The target was a protein from Galerucinae leaf beetles, annotated as 52 kDa repressor of the inhibitor of the protein kinase-like isoform X2, and the sequence may cover just one domain. Its binding site combined a stretch of strands with neighboring loops and helices.

Target sequence: MVFKCCVNGCNNYNKDAQMHIFPKDRALYDIWINKIDREDLKVKPMDRVRKSYRICTIHFGSKARYVGLRNKSTLKCDAIPSLFPNTVHRREG

Starting minibinder, 93 residues: HEIRLTVDKPKFLQILIIRFKKSGRVILIVDFYNYYGGEPDFTDRQTEEFNSVDELIRFLESQIRRLKRLGSKDEVQIEFRRLLERGLNALNQ

Backbone model:
Amino acid sequence: MVFKCCVNGCNNYNKDAQMHIFPKDRALYDIWINKIDREDLKVKPMDRVRKSYRICTIHFGSKARYVGLRNKSTLKCDAIPSLFPNTVHRREG
Amino acid sequence: HEIRLTVDKPKFLQILIIRFKKSGRVILIVDFYNYYGGEPDFTDRQTEEFNSVDELIRFLESQIRRLKRLGSKDEVQIEFRRLLERGLNALNQ
């Protein structure tokens, strides 16, 4: 199955970067949704977003991740995406 | 034949599985779950395959050394290393 990162301005697919499912916890899920700041995702049910959308590792700082096998990582239980491309500002211009 | 080890924590669940094939090949699987105040939520699976148990043993030794050099004080990161150590110890029985 092919996933594109859901972050506006990110062109990574699952072949380019590790992809992450949205959290099941409602409070943390809402934080992620607000950080990603896509209006079309904000109106979808959590179950739909968790099934169909992914966010890639590059949007998480090292403090939100821990090292897995080889060069892989996984998200900590309280991970919040914090690193976004500057493409939102370009859309304003 | 299969070895299955479980580490259960308030915020995180890790399951290490080693599967032995009739061909002499072995598969290392680590499953990662987060707890969100209820049932575990699956977050990631990391898999490695080897041509022999000896190759897996050398891989685990290498990963444990790497994780020790990382020097992380993060509880989840430490428990992941300890899970790999338990796997190595089980293979050396």

The site ran along the target from Tyr66 to Cys77 and also took in Arg50 and several residues between Gln18 and Leu28. All structures and changes in binding were computed, with none measured. Each mutant was built on and compared with the baseline, the best design up to that point.

## Mutant 1: position 74

Glutamine went in place of Asp74, a binder loop residue salt-bridged to target Lys76. When assessed, the mutant was predicted to underperform the baseline by a wide margin and was dropped. No reliable bound arrangement emerged, so the importance of the lost charge remained an inference.

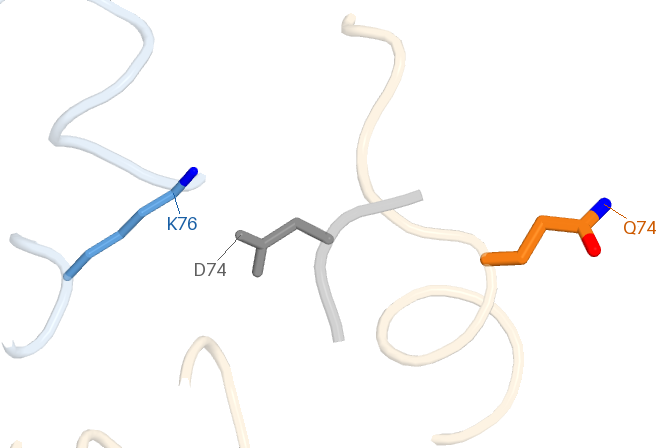
Glutamine (orange) in place of Asp74 (gray), overlaid on the earlier pose beside target Lys76 (blue). Each close-up shows one of several predicted models, with close polar atoms joined by dashes; the text counts only contacts that most of the models share.

## Mutant 2: position 28

Valine went in place of Leu28, which grazed target Leu69 from the binder's third strand. Per the model, binding moved sharply downward, and leucine stayed. The complex could not be placed with confidence. The shorter, branched side chain may have disturbed the binder's own packing.

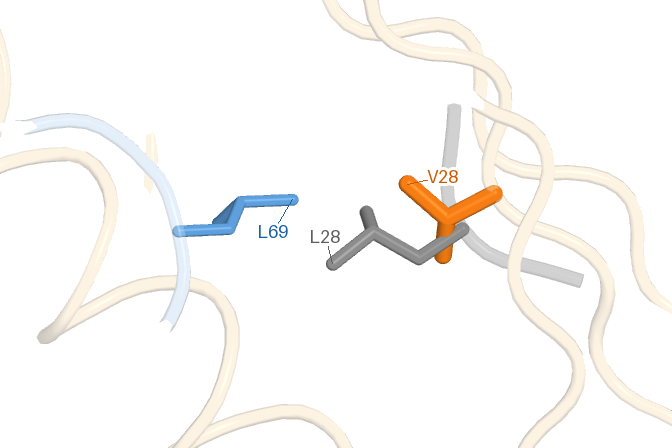
Valine in place of Leu28, overlaid on the earlier pose near target Leu69.

## Mutant 3: position 48

Arginine went in place of Glu48, a fourth-strand residue that lay against target Arg70 in a salt bridge. The predicted outcome was a loss against the baseline, so glutamate remained. Arginine hydrogen-bonded to the Arg70 backbone, which probably did not repay exchanging opposite charges for like ones.

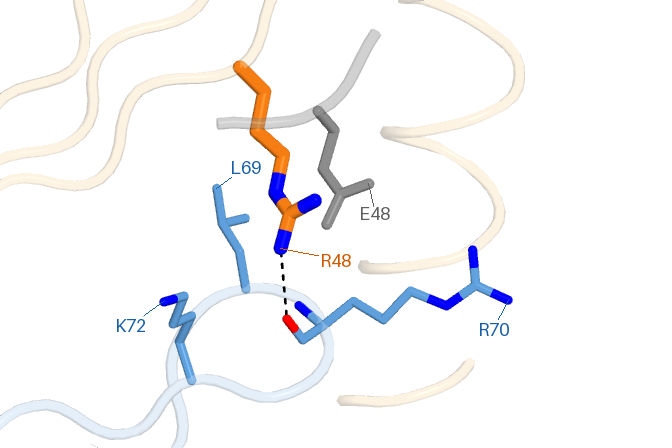
Arginine in place of Glu48, with target Leu69, Arg70 and Lys72.

## Mutant 4: position 59

The binder's first helix received tyrosine in place of Phe59, whose ring rested on target Leu69 and Arg70. This gave looser predicted binding and was set aside. Tyrosine only skimmed both residues, suggesting that its hydroxyl kept the ring from seating closely.

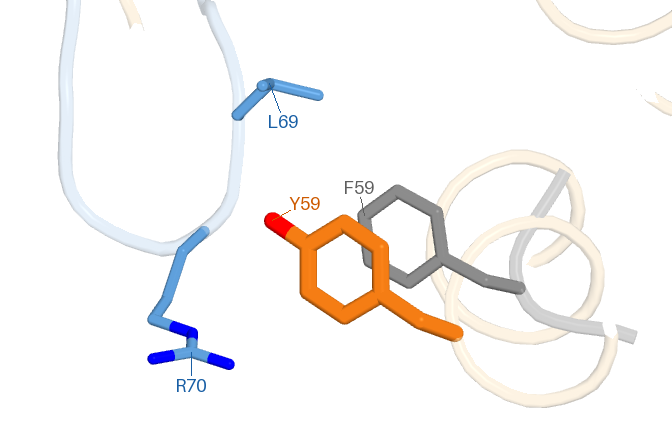
Tyrosine in place of Phe59, with target Leu69 and Arg70.

## Mutant 5: position 46

Lysine went in place of Gln46, which reached from the fourth strand to contact target Lys72 and hydrogen-bond to the backbone of Leu69 and Ser73. The computed effect on binding was detrimental, and glutamine stayed. Lysine lost both bonds and merely brushed Leu69 and Lys72. An amide, able to both donate and accept hydrogen bonds, probably suited this backbone better.

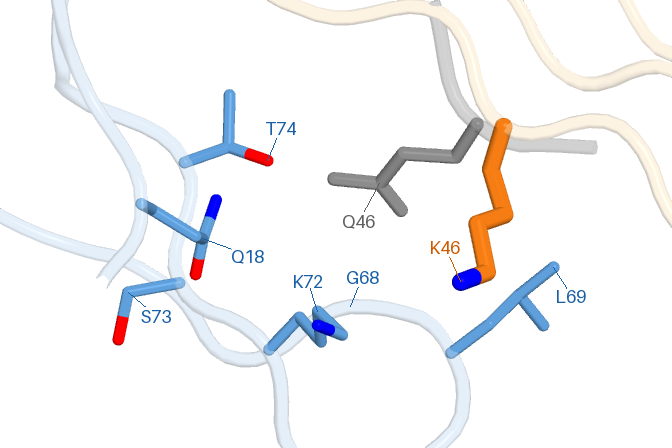
Lysine in place of Gln46, with target residues including Leu69, Lys72 and Ser73.

## Mutant 6: position 57

Lysine went in place of Ile57, a first-helix residue with no persistent target contact. The mutant was predicted to outperform the baseline and succeeded it. Lysine made no lasting contact either, so the interface did not explain the gain.

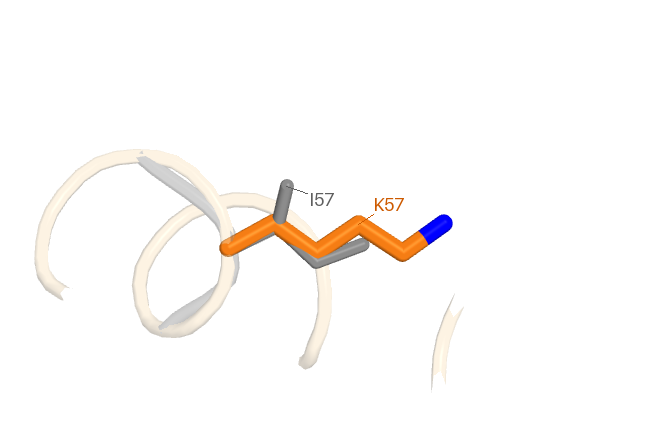
Lysine in place of Ile57, with the old binder overlaid on the new pose and no target residue close enough to draw.

## Mutant 7: position 44

The fourth strand received lysine in place of Asp44, which hydrogen-bonded to target Gln18. Modelled binding moved steeply downward, and the replacement was discarded. Lysine only grazed target Gln18, Lys72, Ser73 and Thr74, while binder Gln46 lost its bond to Ser73. A long, positive side chain near Lys72 may have unsettled this polar network.

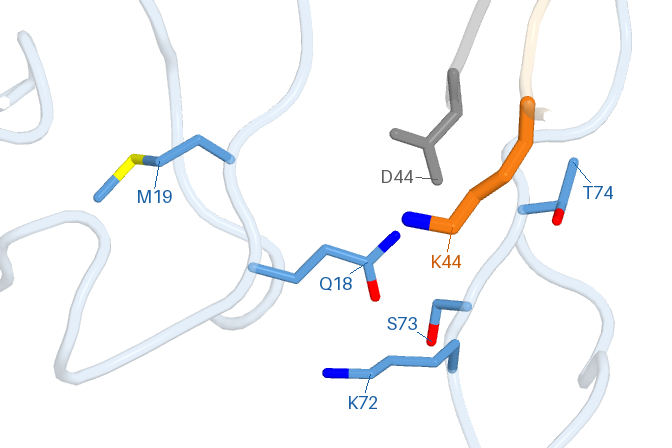
Lysine in place of Asp44, with target residues including Gln18, Lys72 and Ser73.

## Mutant 8: position 41

Leucine went in place of Asp41. This fourth-strand aspartate lay against target Lys24, hydrogen-bonded to its backbone and formed a salt bridge with Arg50. The predicted outcome was a large loss, leaving the baseline unchanged. Leucine contacted target Lys24 and Asp25, but nonpolar contact apparently could not substitute for the polar bonds.

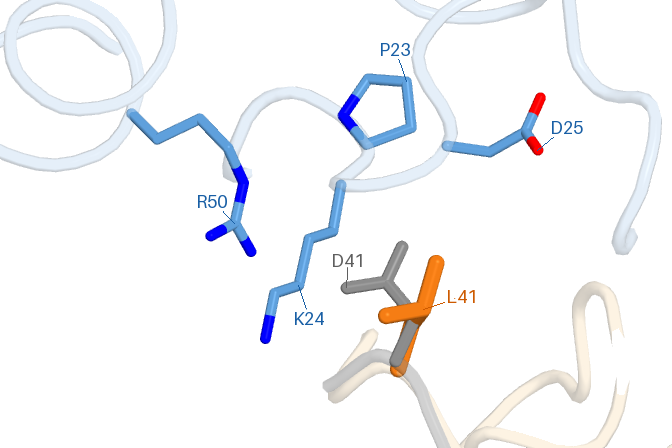
Leucine in place of Asp41, with target Pro23, Lys24, Asp25 and Arg50.

## Mutant 9: position 37

Asparagine went in place of Gly37, a binder loop residue without a regular target partner. Introducing it gave tighter predicted binding, and it joined Lys57 in the baseline. Asparagine lightly touched target Asp25, and binder Thr43 settled against target Leu75. The gain may have come from the added polar contact or a shift in the loop.

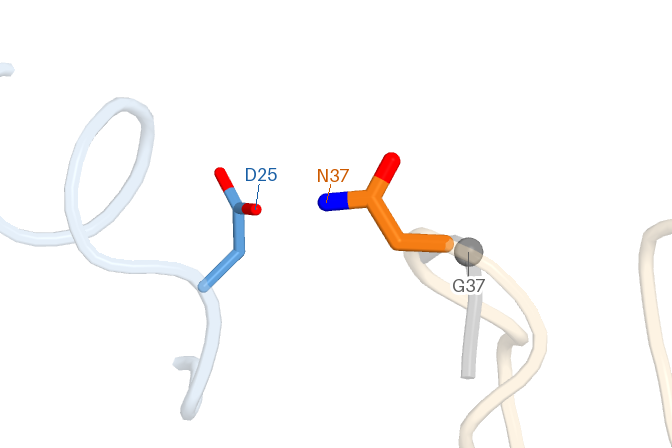
Asparagine in place of Gly37, with target Asp25.

## Mutant 10: positions 30 and 36

The third strand received alanine in place of Val30 and aspartate in place of Tyr36. Valine had grazed target Leu69, while tyrosine had rested on Asp25, Leu28 and Cys77 and hydrogen-bonded to the Cys77 backbone. The computed effect was strongly detrimental, and neither replacement was kept.

Alanine sat against Leu69, but aspartate held no steady contact, and binder Asp41 lost its hold on target Lys24. Losing the ring and adding an acid near target Asp25 was a plausible cause, although the replacements were not tested separately.

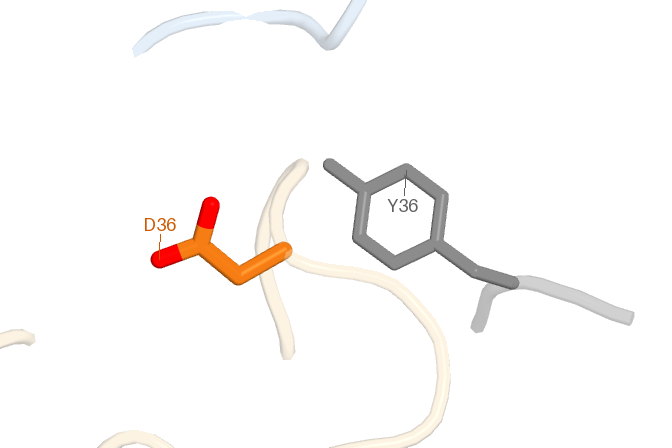
Aspartate in place of Tyr36, with the old binder overlaid on the new pose and no target residue within drawing range.

## Mutant 11: position 32

Serine went in place of Phe32, which leaned on target Thr74 from the third strand. The mutant was predicted to fall far short of the baseline and was dropped. Serine hydrogen-bonded to target Tyr66, but the Thr74 contact disappeared, as did some neighboring contacts with Leu75 and Cys77. The ring's bulk probably supported this whole patch.

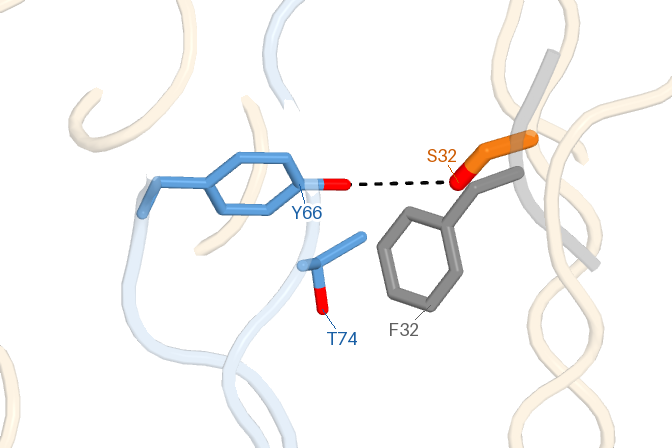
Serine in place of Phe32, with target Tyr66 and Thr74.

## Mutant 12: positions 48 and 59

This mutant combined tyrosine in place of Glu48, the strand residue salt-bridged to target Arg70, with glutamate in place of Phe59, the helix residue covering Leu69 and Arg70. Per the model, binding moved far downward, and the baseline stood.

Tyrosine now covered Leu69 and Arg70 while glutamate supplied the salt bridge, but binder Leu28 and Asn34 lost target contacts. The ring and the acid therefore seemed not to be interchangeable between these positions.

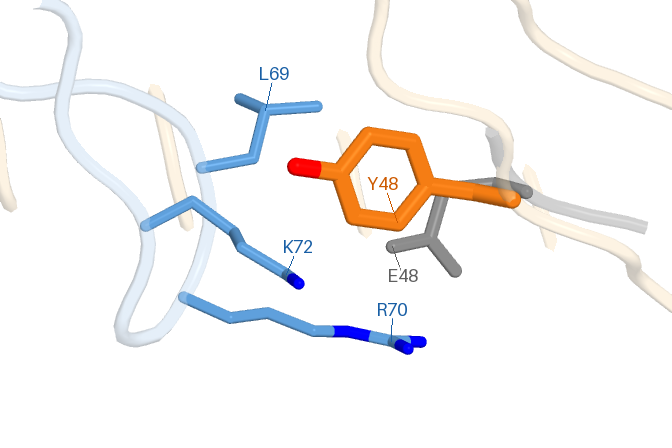
Tyrosine in place of Glu48, with target Leu69, Arg70 and Lys72.

## Mutant 13: positions 66 and 77

Lysine went in place of Arg66 in the binder's first helix, and glutamate in place of Gln77 in its second. Arginine had hydrogen-bonded to the target backbone at Gly68 and Arg70. Glutamine had contacted target Tyr66 and Val67 and bonded to the Val67 backbone. The predicted outcome was a wash, and the pair was not adopted.

Lysine kept the Arg70 bond and glutamate reproduced glutamine's contacts, which likely preserved enough of the interface.

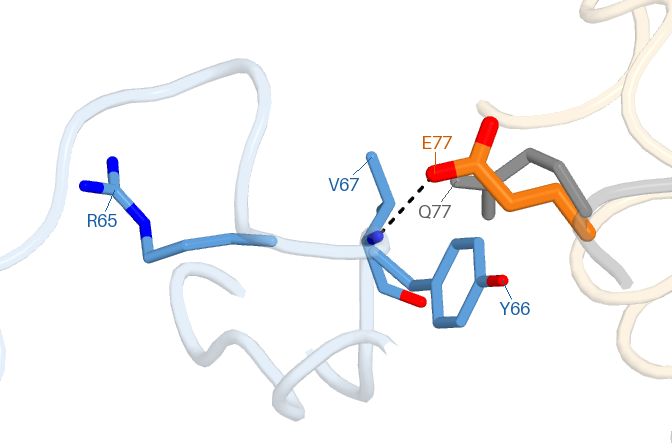
Glutamate in place of Gln77, with target Arg65, Tyr66 and Val67.

## Mutant 14: position 42

Tyrosine went in place of Phe42, a fourth-strand residue that brushed target Ile21. This produced much looser predicted binding and was rejected. Tyrosine had no stable target contact, and binder Thr43 came away from target Leu75. The hydroxyl may have fitted poorly into nonpolar surroundings and displaced the strand.

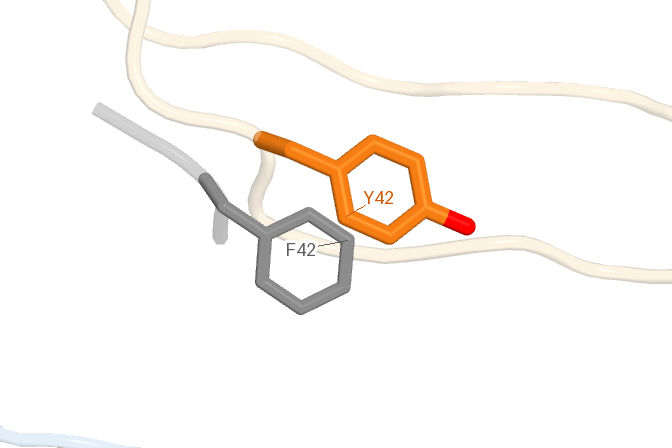
Tyrosine in place of Phe42, with no target residue near enough to show.

## Mutant 15: position 43

Next along that strand, serine went in place of Thr43, which rested on target Leu75. The modelled effect was severely detrimental, so threonine stayed. Serine lost that contact, and binder Asn34 and Tyr36 lost their bonds to the target backbone. A side chain this small perhaps could not reach Leu75.

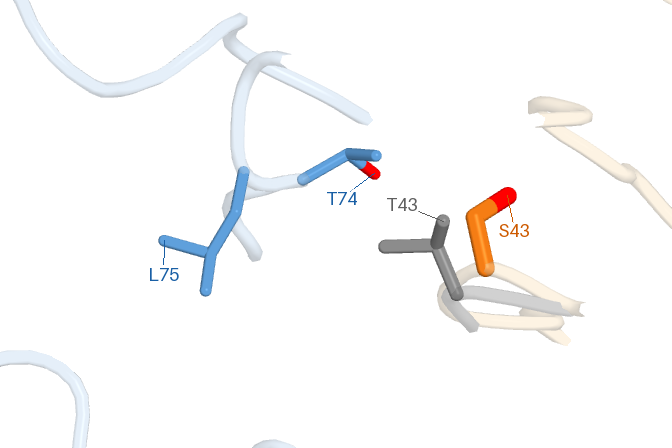
Serine in place of Thr43, with target Thr74 and Leu75.

## Mutant 16: position 42

Leucine went in place of Phe42, the strand residue in slight contact with target Ile21. The mutant was predicted to perform like the baseline and was not carried forward. Leucine brushed Ile21 too. Taken with the tyrosine result, this suggested that nonpolar character mattered more than a ring.

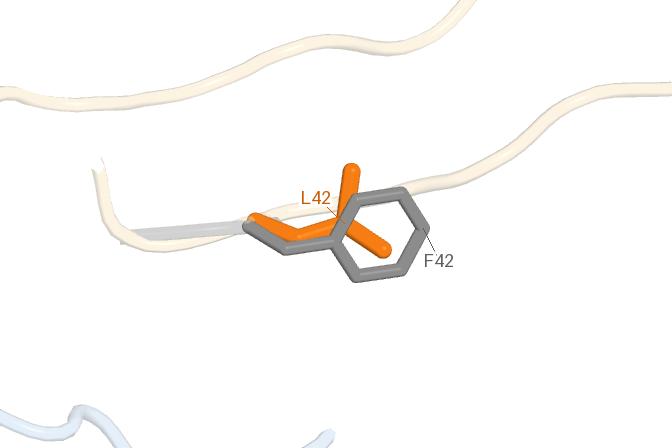
Leucine in place of Phe42, with no target residue close enough to draw.

## Mutant 17: positions 36 and 43

The strands received histidine in place of Tyr36 and glutamine in place of Thr43. Tyrosine had contacted target Asp25, Leu28 and Cys77, and threonine had contacted Leu75. Per the model, binding moved upward, and both replacements entered the baseline.

Histidine retained the Asp25 contact and the Cys77 backbone bond, while glutamine lightly touched Ile21 and Leu75. These contacts did not explain the gain, and neither replacement could be credited alone.

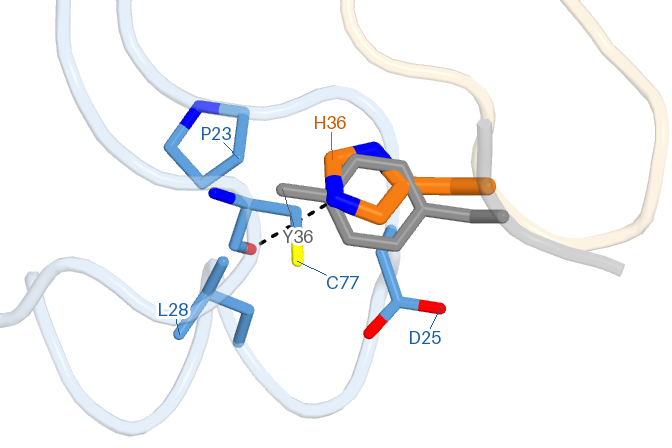
Histidine in place of Tyr36, with target Pro23, Asp25, Leu28 and Cys77.

## Mutant 18: position 70

Valine went in place of Leu70, which met target Val67 from the binder's first helix. Predicted binding held steady, and leucine was retained. Valine no longer reached the target consistently, but binder Leu67 and Gln77 also covered Val67 and probably sufficed.

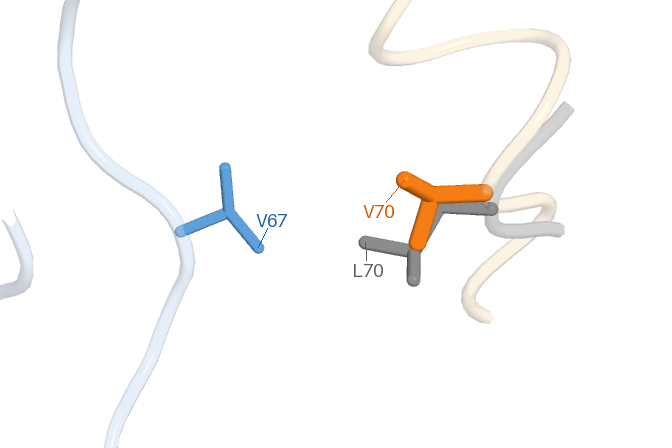
Valine in place of Leu70, with target Val67.

## Final design and target preferences

The best design was mutant 17, predicted to bind far better than the start, with a confidently modelled interface. It carried histidine in place of Tyr36, asparagine in place of Gly37, glutamine in place of Thr43 and lysine in place of Ile57.

Final sequence: HEIRLTVDKPKFLQILIIRFKKSGRVILIVDFYNYHNGEPDFQDRQTEEFNSVDELKRFLESQIRRLKRLGSKDEVQIEFRRLLERGLNALNQ

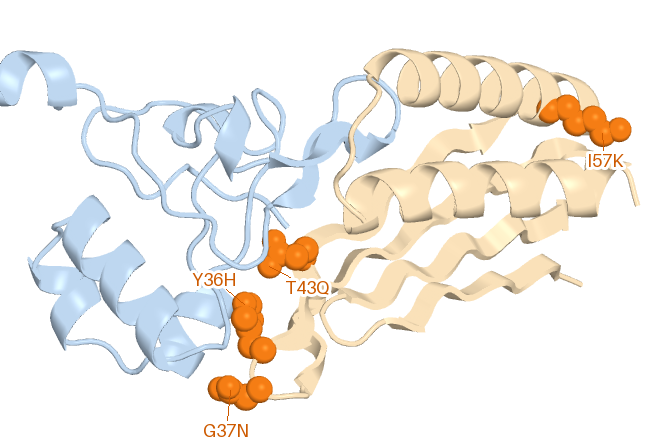
The final complex, with the target pale blue, the binder pale orange and side chains that differ from the start as orange spheres.

The predictions favored large nonpolar side chains against the target's strands: binder Leu28 and Phe59 on target Leu69, and Phe32 on Thr74. Binder Phe80 and Leu84 also covered Leu69 but were never varied. Position 42 accepted phenylalanine or leucine.

Around these, the predictions favored matched polar groups: binder Asp41 for target Lys24 and Arg50, Asp44 for Gln18, Glu48 for Arg70, and Asp74 for Lys76 or, in the final model, Tyr66. Amides suited position 46, facing the target backbone, and position 37, which ended up hydrogen-bonded to Asp25. Histidine at 36 and glutamine at 43 were favored as a pair, as was lysine at 57 on its own, away from the interface.

The models tolerated the conservative replacements at binder positions 66, 70 and 77. They argued against removing the interface acids, placing positive charges at 44, 46 or 48, shrinking residues 28, 32 or 43, and adding a hydroxyl to the rings at 42 or 59.